Target: Flavin reductase like domain-containing protein from Pararhodobacter

Target sequence: MTLVRPLQGRSEPVSAEAFRAAMRNLAGGVSIIATGRGEDRRGLTVTAVTAVTSTPPMLAVFVNQSAEAHDVIKGTGAFCVSVLAAGHVPEAALFSGQNGLKGAIRFAPQDWDSLVTGSPALTSAVANIDCELIECIGLGSHTMFLGQVIGTRCDDGAPPLIYLRAAYHTPDPLSRPSE

Starting minibinder sequence: SPLALGEPRVVEAEISDEIVVNIIIGNIAVADDGERTFKAQVFRARKGKEIEMALSVNIVRRTEDGEEVTEFRFSKDLPEEEKAKIKAILDELM

Computed backbone of the complex, before any changes:
Amino acid sequence: MTLVRPLQGRSEPVSAEAFRAAMRNLAGGVSIIATGRGEDRRGLTVTAVTAVTSTPPMLAVFVNQSAEAHDVIKGTGAFCVSVLAAGHVPEAALFSGQNGLKGAIRFAPQDWDSLVTGSPALTSAVANIDCELIECIGLGSHTMFLGQVIGTRCDDGAPPLIYLRAAYHTPDPLSRPSE
Amino acid sequence: SPLALGEPRVVEAEISDEIVVNIIIGNIAVADDGERTFKAQVFRARKGKEIEMALSVNIVRRTEDGEEVTEFRFSKDLPEEEKAKIKAILDELM
Repeated sequence: MTLVRPLQGRSEPVSAEAFRAAMRNLAGGVSIIATGRGEDRRGLTVTAVTAVTSTPPMLAVFVNQSAEAHDVIKGTGAFCVSVLAAGHVPEAALFSGQNGLKGAIRFAPQDWDSLVTGSPALTSAVANIDCELIECIGLGSHTMFLGQVIGTRCDDGAPPLIYLRAAYHTPDPLSRPSE
Repeated sequence: SPLALGEPRVVEAEISDEIVVNIIIGNIAVADDGERTFKAQVFRARKGKEIEMALSVNIVRRTEDGEEVTEFRFSKDLPEEEKAKIKAILDELM
């Protein structure tokens, strides 16, 4: 399935500029999506990850069709979501292409292992969510990849990494009421 | 109190006649007492050749007795001369 049917009676959409200006205010957890094995490993930094349902356990990720990982996910039928901690700012920058490096060299062997599918999983991530691909749907510049979650690993001690208004943050607990 | 994390910085540098490094570094924590923690990813290659090694460096910077102290931890062994050059680069970036 590669098409979404338009809704009836629609108005004109906003400009892309207006859309981005609004969306930058939506704080997002930062993750790396990774796929492939050996020299075919590819990955990208995203915030567009969402749970779909827990019964059965499914999530969706949204990947730009120009990303080198895009076609690899389709080919392998698998991917792992590594939820980043504050300590992963350099990894987030690396997998968003900030230094121009691409491909498998970015997967330092001491930092990455795998769970079930063989997809790279960042060992120090807040969580790894390993998926088999169920469906992909082309949506303009992006593809939605729907994943069946078949493996998880969590490390609850690390503070998560947040992207908000083009900057990285880590959350601080809300103040407690008077005791 | 919470602090915003800094923007990551990228540099490419020659650390010897034969070796070039590409470094990404970011501030990953600031403690209430001003202690700062950084992490760097270092990609090492011979000049004109493909990258042959990737490693991480964890860095803690704090003030002790009015003086700045910086501690580095490399994830892989490197020649001490190369480590020294990388530390100097990281020190300037922080």

All structures and effects described here were computed rather than measured, and real binding may differ.

## Candidate 1: P2N/A54S

Predicted affinity fell with the binder mutations P2N/A54S. Loop residue P2 had made no lasting contact with the target, and A54, in strand 4, had only grazed target I105, yet the mutant could not be placed reliably on the target. A polar serine may have been a poor neighbour for isoleucine, or losing the proline may have loosened the chain, but neither mutation was tested alone. The starting design remained the parent sequence.

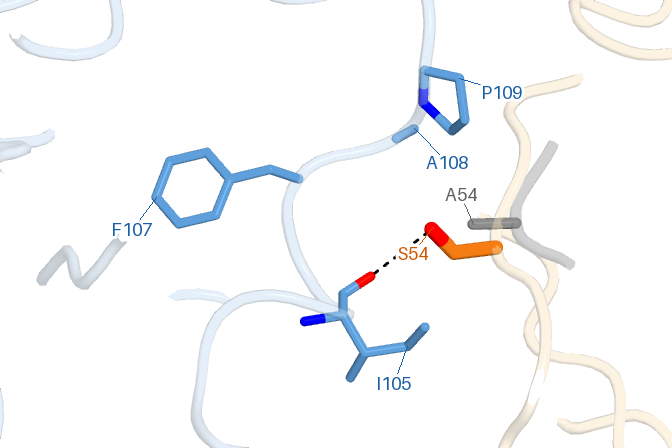
Binder mutation A54S near target I105, F107, A108 and P109, with the old side chain in gray, the new one in orange and target residues in blue. Throughout, dashed lines are the polar contacts of just the one model drawn; the text goes by what most predictions agree on, which may be fewer bonds.

## Candidate 2: Q41K

Q41K, in strand 3 of the binder, came out ahead in the prediction. The glutamine had formed a hydrogen bond with target E91. Lysine made salt bridges with target E91 and D111, and also lay against P90, E91 and L94. Its long hydrocarbon stem and positive tip probably suited a patch where nonpolar and acidic residues sat side by side. Elsewhere, binder L3 gained a backbone hydrogen bond with target T170. Q41K became part of the parent sequence.

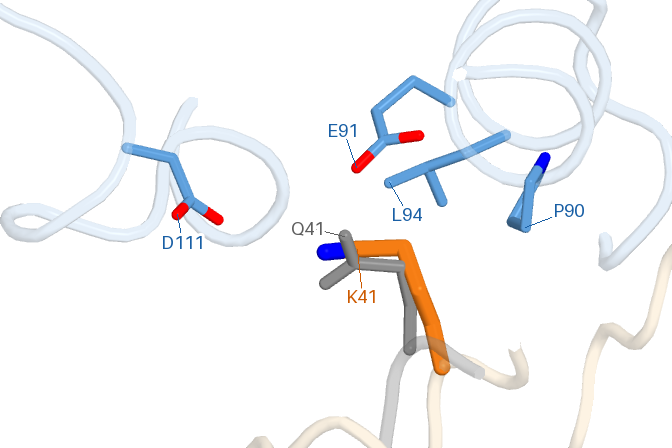
Binder mutation Q41K with target P90, E91, L94 and D111.

## Candidate 3: T37S

Computed binding went down sharply with T37S. This strand 3 threonine had no consistent contact with the target, but with serine in its place the prediction no longer settled on a trustworthy complex. The contacts did not explain the loss. Threonine's branched side chain generally favors strands more than serine does, so an effect on the binder's own fold was one possibility.

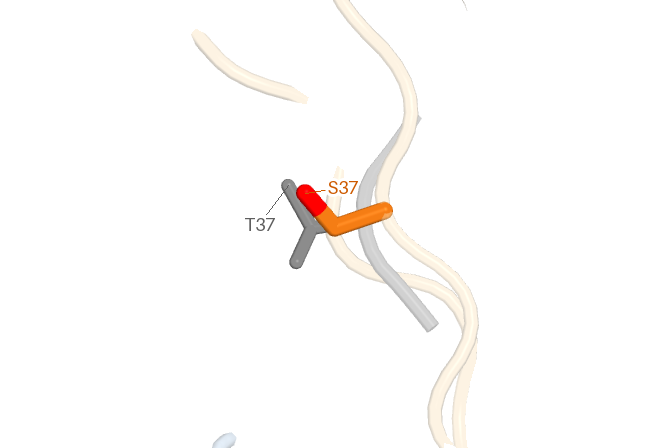
Binder mutation T37S, with the variant laid onto the earlier design's pose and no target residue near enough to draw.

## Candidate 4: E18D

E18D was predicted to be harmless, leaving the design about level with the parent sequence. The mutation shortened an acidic side chain in a binder loop while preserving its charge. Neither residue engaged the target in a sustained way, which was consistent with the lack of effect. It was not carried forward.

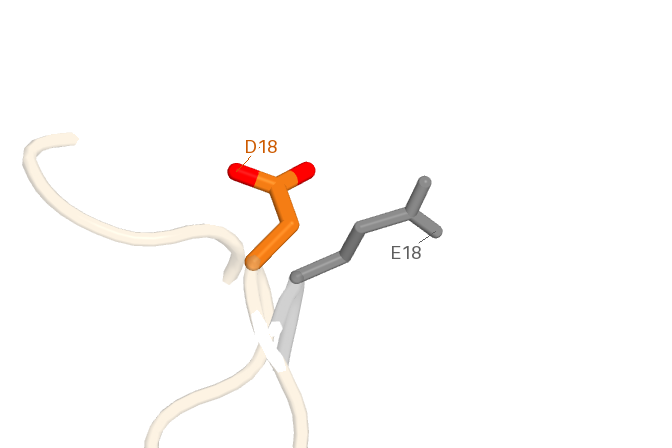
Binder mutation E18D, with no target residue close enough to show.

## Candidate 5: I28M

With I28M, in strand 2, the design came out far behind in the prediction. The isoleucine had rested against target A86, G87 and V89, where a loop led into a helix, whereas the methionine variant had no dependable position on the target. Both residues are hydrophobic, so shape may have mattered: isoleucine is compact and branched near the backbone, while methionine is long and flexible. The parent sequence kept I28.

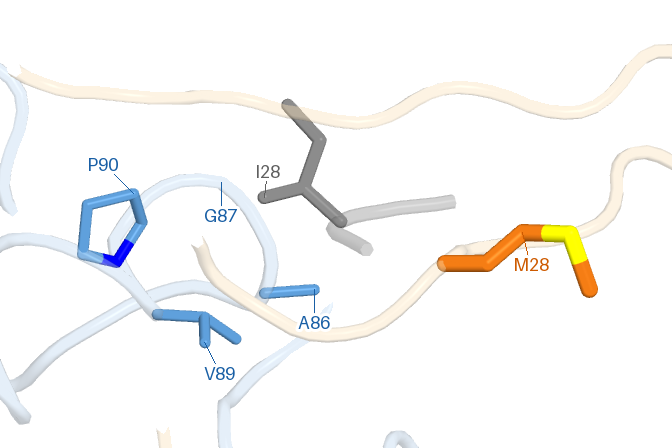
Binder mutation I28M beside target A86, G87, V89 and P90, with the variant laid onto the earlier design's pose.

## Candidate 6: A4E/A31G

Predicted affinity rose with A4E/A31G. Binder loop residue A4 had brushed target Y168 and H169, and the glutamate made no regular contact. Position 31, in strand 2, did not engage the target as either alanine or glycine. The binder's N-terminal stretch also lost interactions: the backbone hydrogen bonds from L3 to target T170 and from L5 to target Y168 disappeared, as did the contact of L5 with target A86.

These losses offered no explanation for the gain, and neither mutation could be credited separately. They did suggest that the N-terminal backbone pairing was dispensable. Both mutations joined Q41K in the parent sequence.

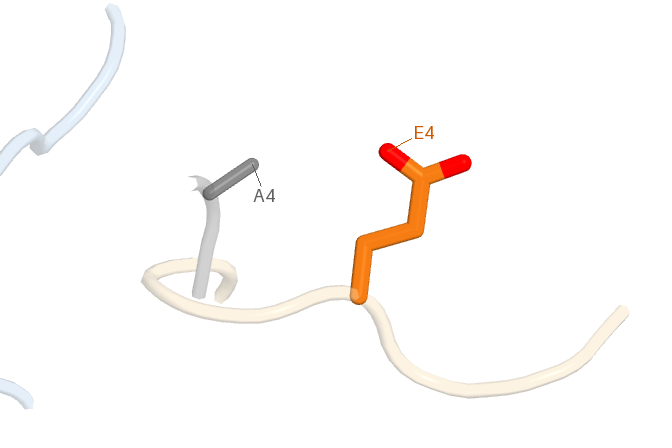
Binder mutation A4E, with the old binder laid onto the new pose and no target residue within drawing range.

## Candidate 7: F43I

F43I was predicted to be severely damaging. From strand 3, the phenylalanine had covered target L94 and L101, and after the mutation the arrangement of the complex became uncertain. Isoleucine preserved the nonpolar character of the position but probably lacked the reach and broad face with which the ring had spanned those leucines. The mutation was dropped.

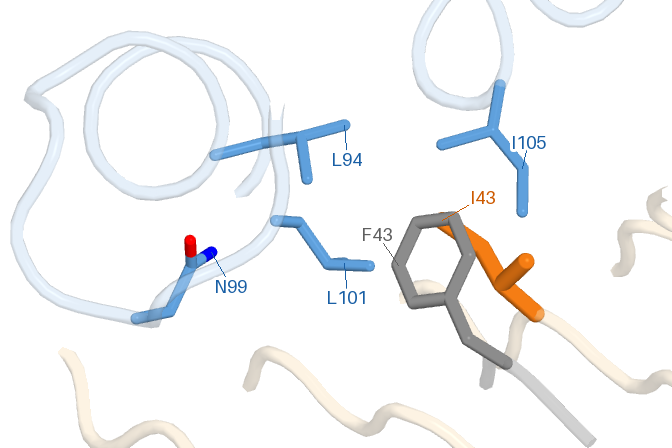
Binder mutation F43I with target L94, N99, L101 and I105.

## Candidate 8: P8L

Computed binding went down when strand 1 received P8L. Proline had sat against target V89, A93 and Y168, and leucine kept V89 and A93 but lost Y168. Binder I28 picked up a contact with target P90, while binder K41 lost its contact with target L94. The larger aliphatic side chain thus covered less of its own patch, and losing the target tyrosine may have contributed to the decline. The parent sequence was unchanged.

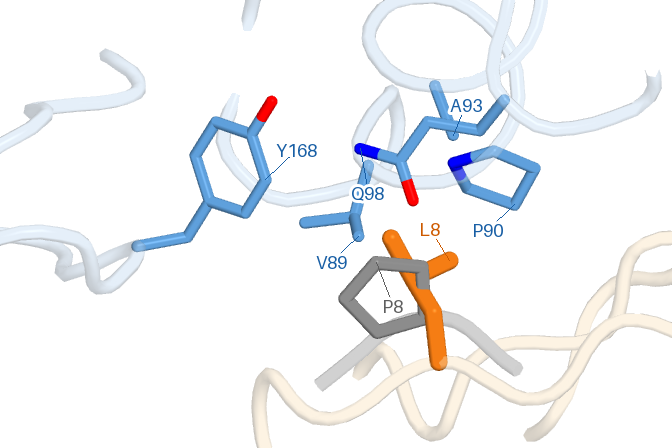
Binder mutation P8L among target V89, P90, A93, Q98 and Y168.

## Candidate 9: K39L/A54F

Predicted affinity fell steeply with K39L/A54F. K39, in strand 3, had formed a salt bridge with target E91, donated a hydrogen bond to the backbone of target G87 and leaned on target P90. Leucine, which has no polar tip, retained only the P90 contact. In strand 4, the new F54 reached target I105 and A108, but binder K41 no longer lay against target P90 and L94.

Losing the polar bonds of K39 was a plausible cause, although the bulky phenylalanine could also have shifted the interface. The effects could not be separated, and neither mutation was kept.

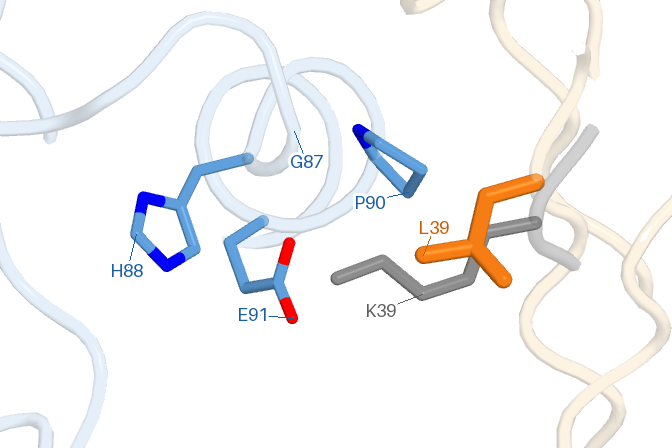
Binder mutation K39L with target G87, H88, P90 and E91.

## Candidate 10: E7Y/S75T

The pair E7Y/S75T came out behind in the prediction. E7, in strand 1, had only skimmed target V89, and the tyrosine instead settled against target A167. At binder loop position 75, serine and threonine both made marginal contact with target Q110. Nothing in these contacts clearly accounted for the decline, and a new aromatic contact was not enough to improve the design. The pair was set aside.

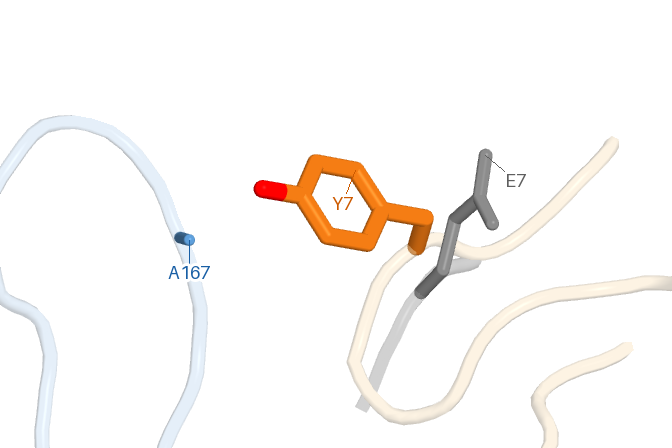
Binder mutation E7Y next to target A167.

## Candidate 11: K41L/M53K

K41L/M53K was predicted to be tolerated, with little change either way. Leucine kept the lysine's close contacts with target P90, E91 and L94 but gave up the salt bridges to E91 and D111. Binder K39 also lost its hydrogen bond to the backbone of target G87. Position 53, in strand 4, had no persistent target contact before or after.

This suggested that the earlier benefit of Q41K owed much to the lysine's hydrocarbon stem and that its charge was not essential, although compensation by M53K could not be excluded. The parent sequence retained K41 and M53.

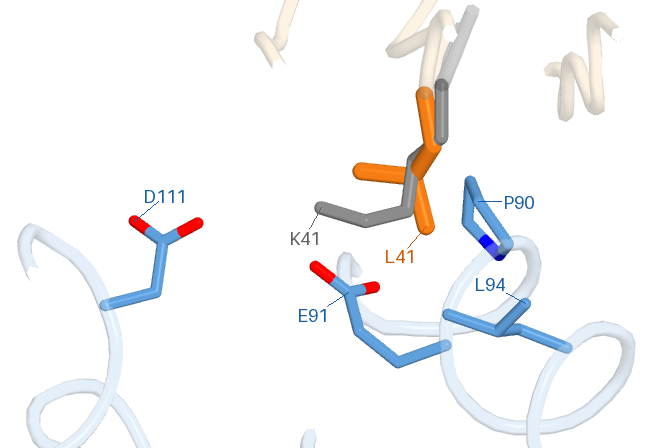
Binder mutation K41L facing target P90, E91, L94 and D111.

## Candidate 12: G6R

G6R was predicted to be very harmful. The strand 1 glycine had lain just within reach of target V89 and Y168, and the arginine variant yielded no reliable complex. There may have been too little room for a long, charged side chain, or the backbone may have needed a conformation that glycine adopts most easily. G6 stayed in the parent sequence.

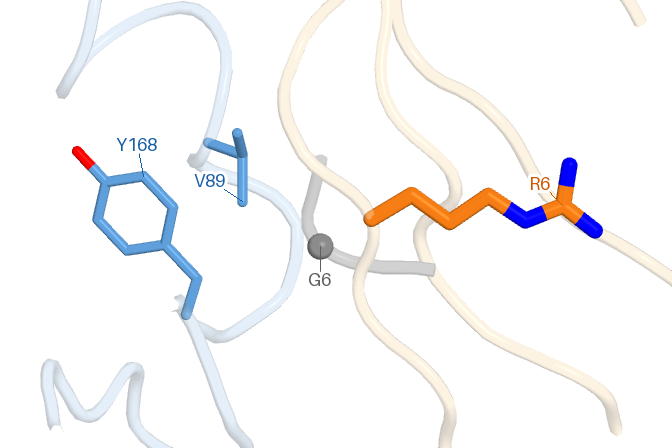
Binder mutation G6R with target V89 and Y168.

## Candidate 13: N22T/N27E

Computed binding went down by a wide margin with N22T/N27E, both in strand 2. N22 had nestled against target N99 and hydrogen-bonded to its side chain and backbone. Threonine lost these interactions and touched target L101 instead. Binder position 27 went from no stable contact to a glancing one with target V89.

Binder I24 also lost target A93, and binder I51 lost target L101. New contacts from binder S1, L3 and E4 to target D172, T170 and A167, respectively, did not make up the difference. The missing amide at position 22 was the likeliest cause, though N22T was not tested alone. Both mutations were discarded.

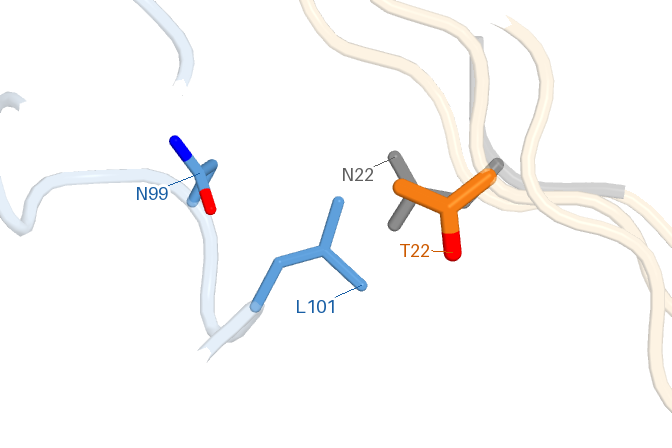
Binder mutation N22T beside target N99 and L101.

## Candidate 14: I28Q

I28Q brought a large fall in predicted affinity. In this parent sequence, I28 had pressed against target G87, and with glutamine the binder's placement became doubtful. Glutamine is polar and methionine is not, but both are flexible and lack isoleucine's branch near the backbone. Their similar outcomes pointed to a need for that shape, either to fit the target loop or to steady the binder's strand. The isoleucine was again retained.

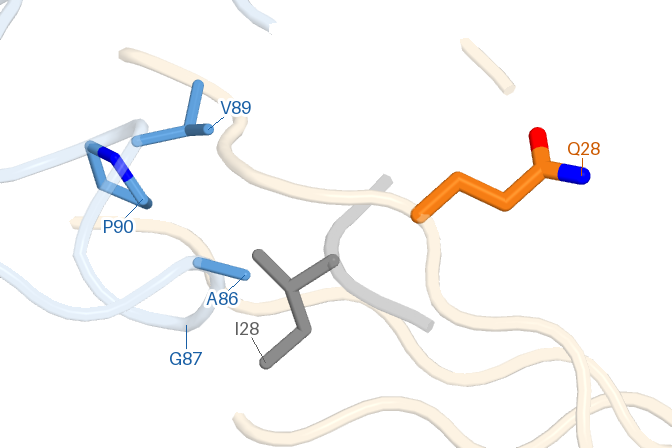
Binder mutation I28Q near target A86, G87, V89 and P90, with the variant laid onto the earlier design's pose.

## Candidate 15: I51P/S75N

The loop mutations I51P/S75N came out behind in the prediction. I51 had bridged target L101 and I105, whereas the shorter proline reached only L101. N75, like the serine, made only faint contact with target Q110. Binder K39 lost its hydrogen bond to target G87, while binder P2, L3 and E4 gained contacts with target H169, T170 and A167, respectively. Reduced hydrophobic coverage or a loop constrained by proline could have explained the result, but S75N may have contributed. Neither mutation was adopted.

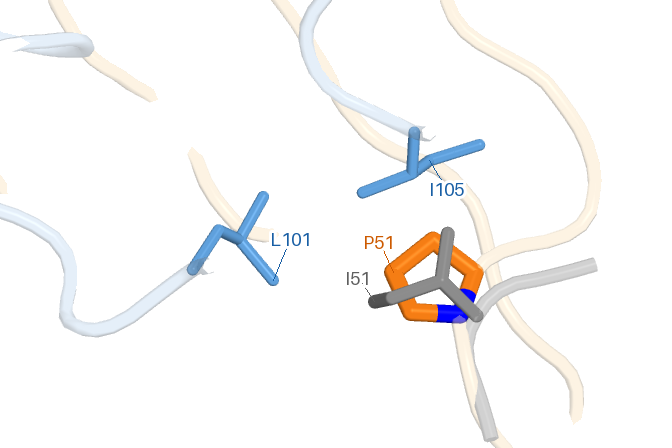
Binder mutation I51P with target L101 and I105.

## Candidate 16: P8Y

P8Y was predicted to be advantageous. Tyrosine preserved the proline's contacts with target V89, A93 and Y168 and extended to target Q98, both resting against it and forming a hydrogen bond. Since leucine had done worse here, extra bulk alone was an unlikely explanation. The benefit more probably came from a ring that held the original patch while adding a polar interaction at its edge. P8Y entered the parent sequence.

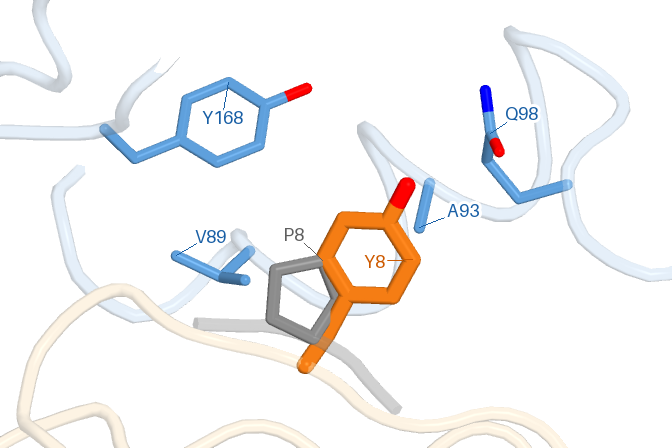
Binder mutation P8Y among target V89, A93, Q98 and Y168.

## Final design and target preferences

The best design carried A4E/P8Y/A31G/Q41K. It came out far ahead of the starting sequence in the prediction, with a confidently modelled interface.

Final sequence: SPLELGEYRVVEAEISDEIVVNIIIGNIAVGDDGERTFKAKVFRARKGKEIEMALSVNIVRRTEDGEEVTEFRFSKDLPEEEKAKIKAILDELM

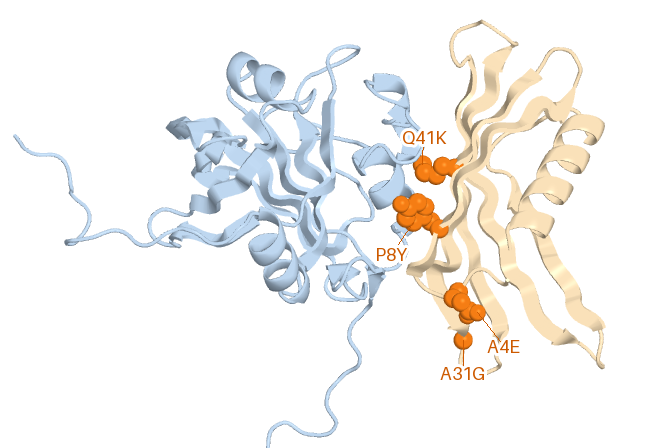
The whole final complex, with the target in pale blue, the binder in pale orange and side chains that differ from the start as orange spheres.

The predictions favored a binder whose strands covered the target's nonpolar residues with closely fitting side chains. Binder I24 lay over target P90, A93, L94 and N99, although it was never mutated. Aromatic F43 spanned target L94 and L101, aliphatic I51 continued the coverage from a loop to target I105, and branched I28 met target G87. At binder position 8, tyrosine was the best residue tried, linking target V89, A93 and Y168 with Q98.

Around this surface, the favored designs kept an amide at binder position 22 for target N99 and a lysine at binder position 39 for target E91 and the G87 backbone, though the evidence for each came from a double mutant. Binder position 41 appeared to need enough hydrocarbon to lie against target P90, E91 and L94, with lysine also reaching target D111.

The predictions argued against flexible replacements for binder I28, a smaller aliphatic residue for F43, leucine at position 8, arginine for G6 and serine for T37. Extra contacts between the binder's N-terminus and target A167 to D172 were no reliable sign of improvement, and even conservative mutations could carry a large cost in predicted affinity.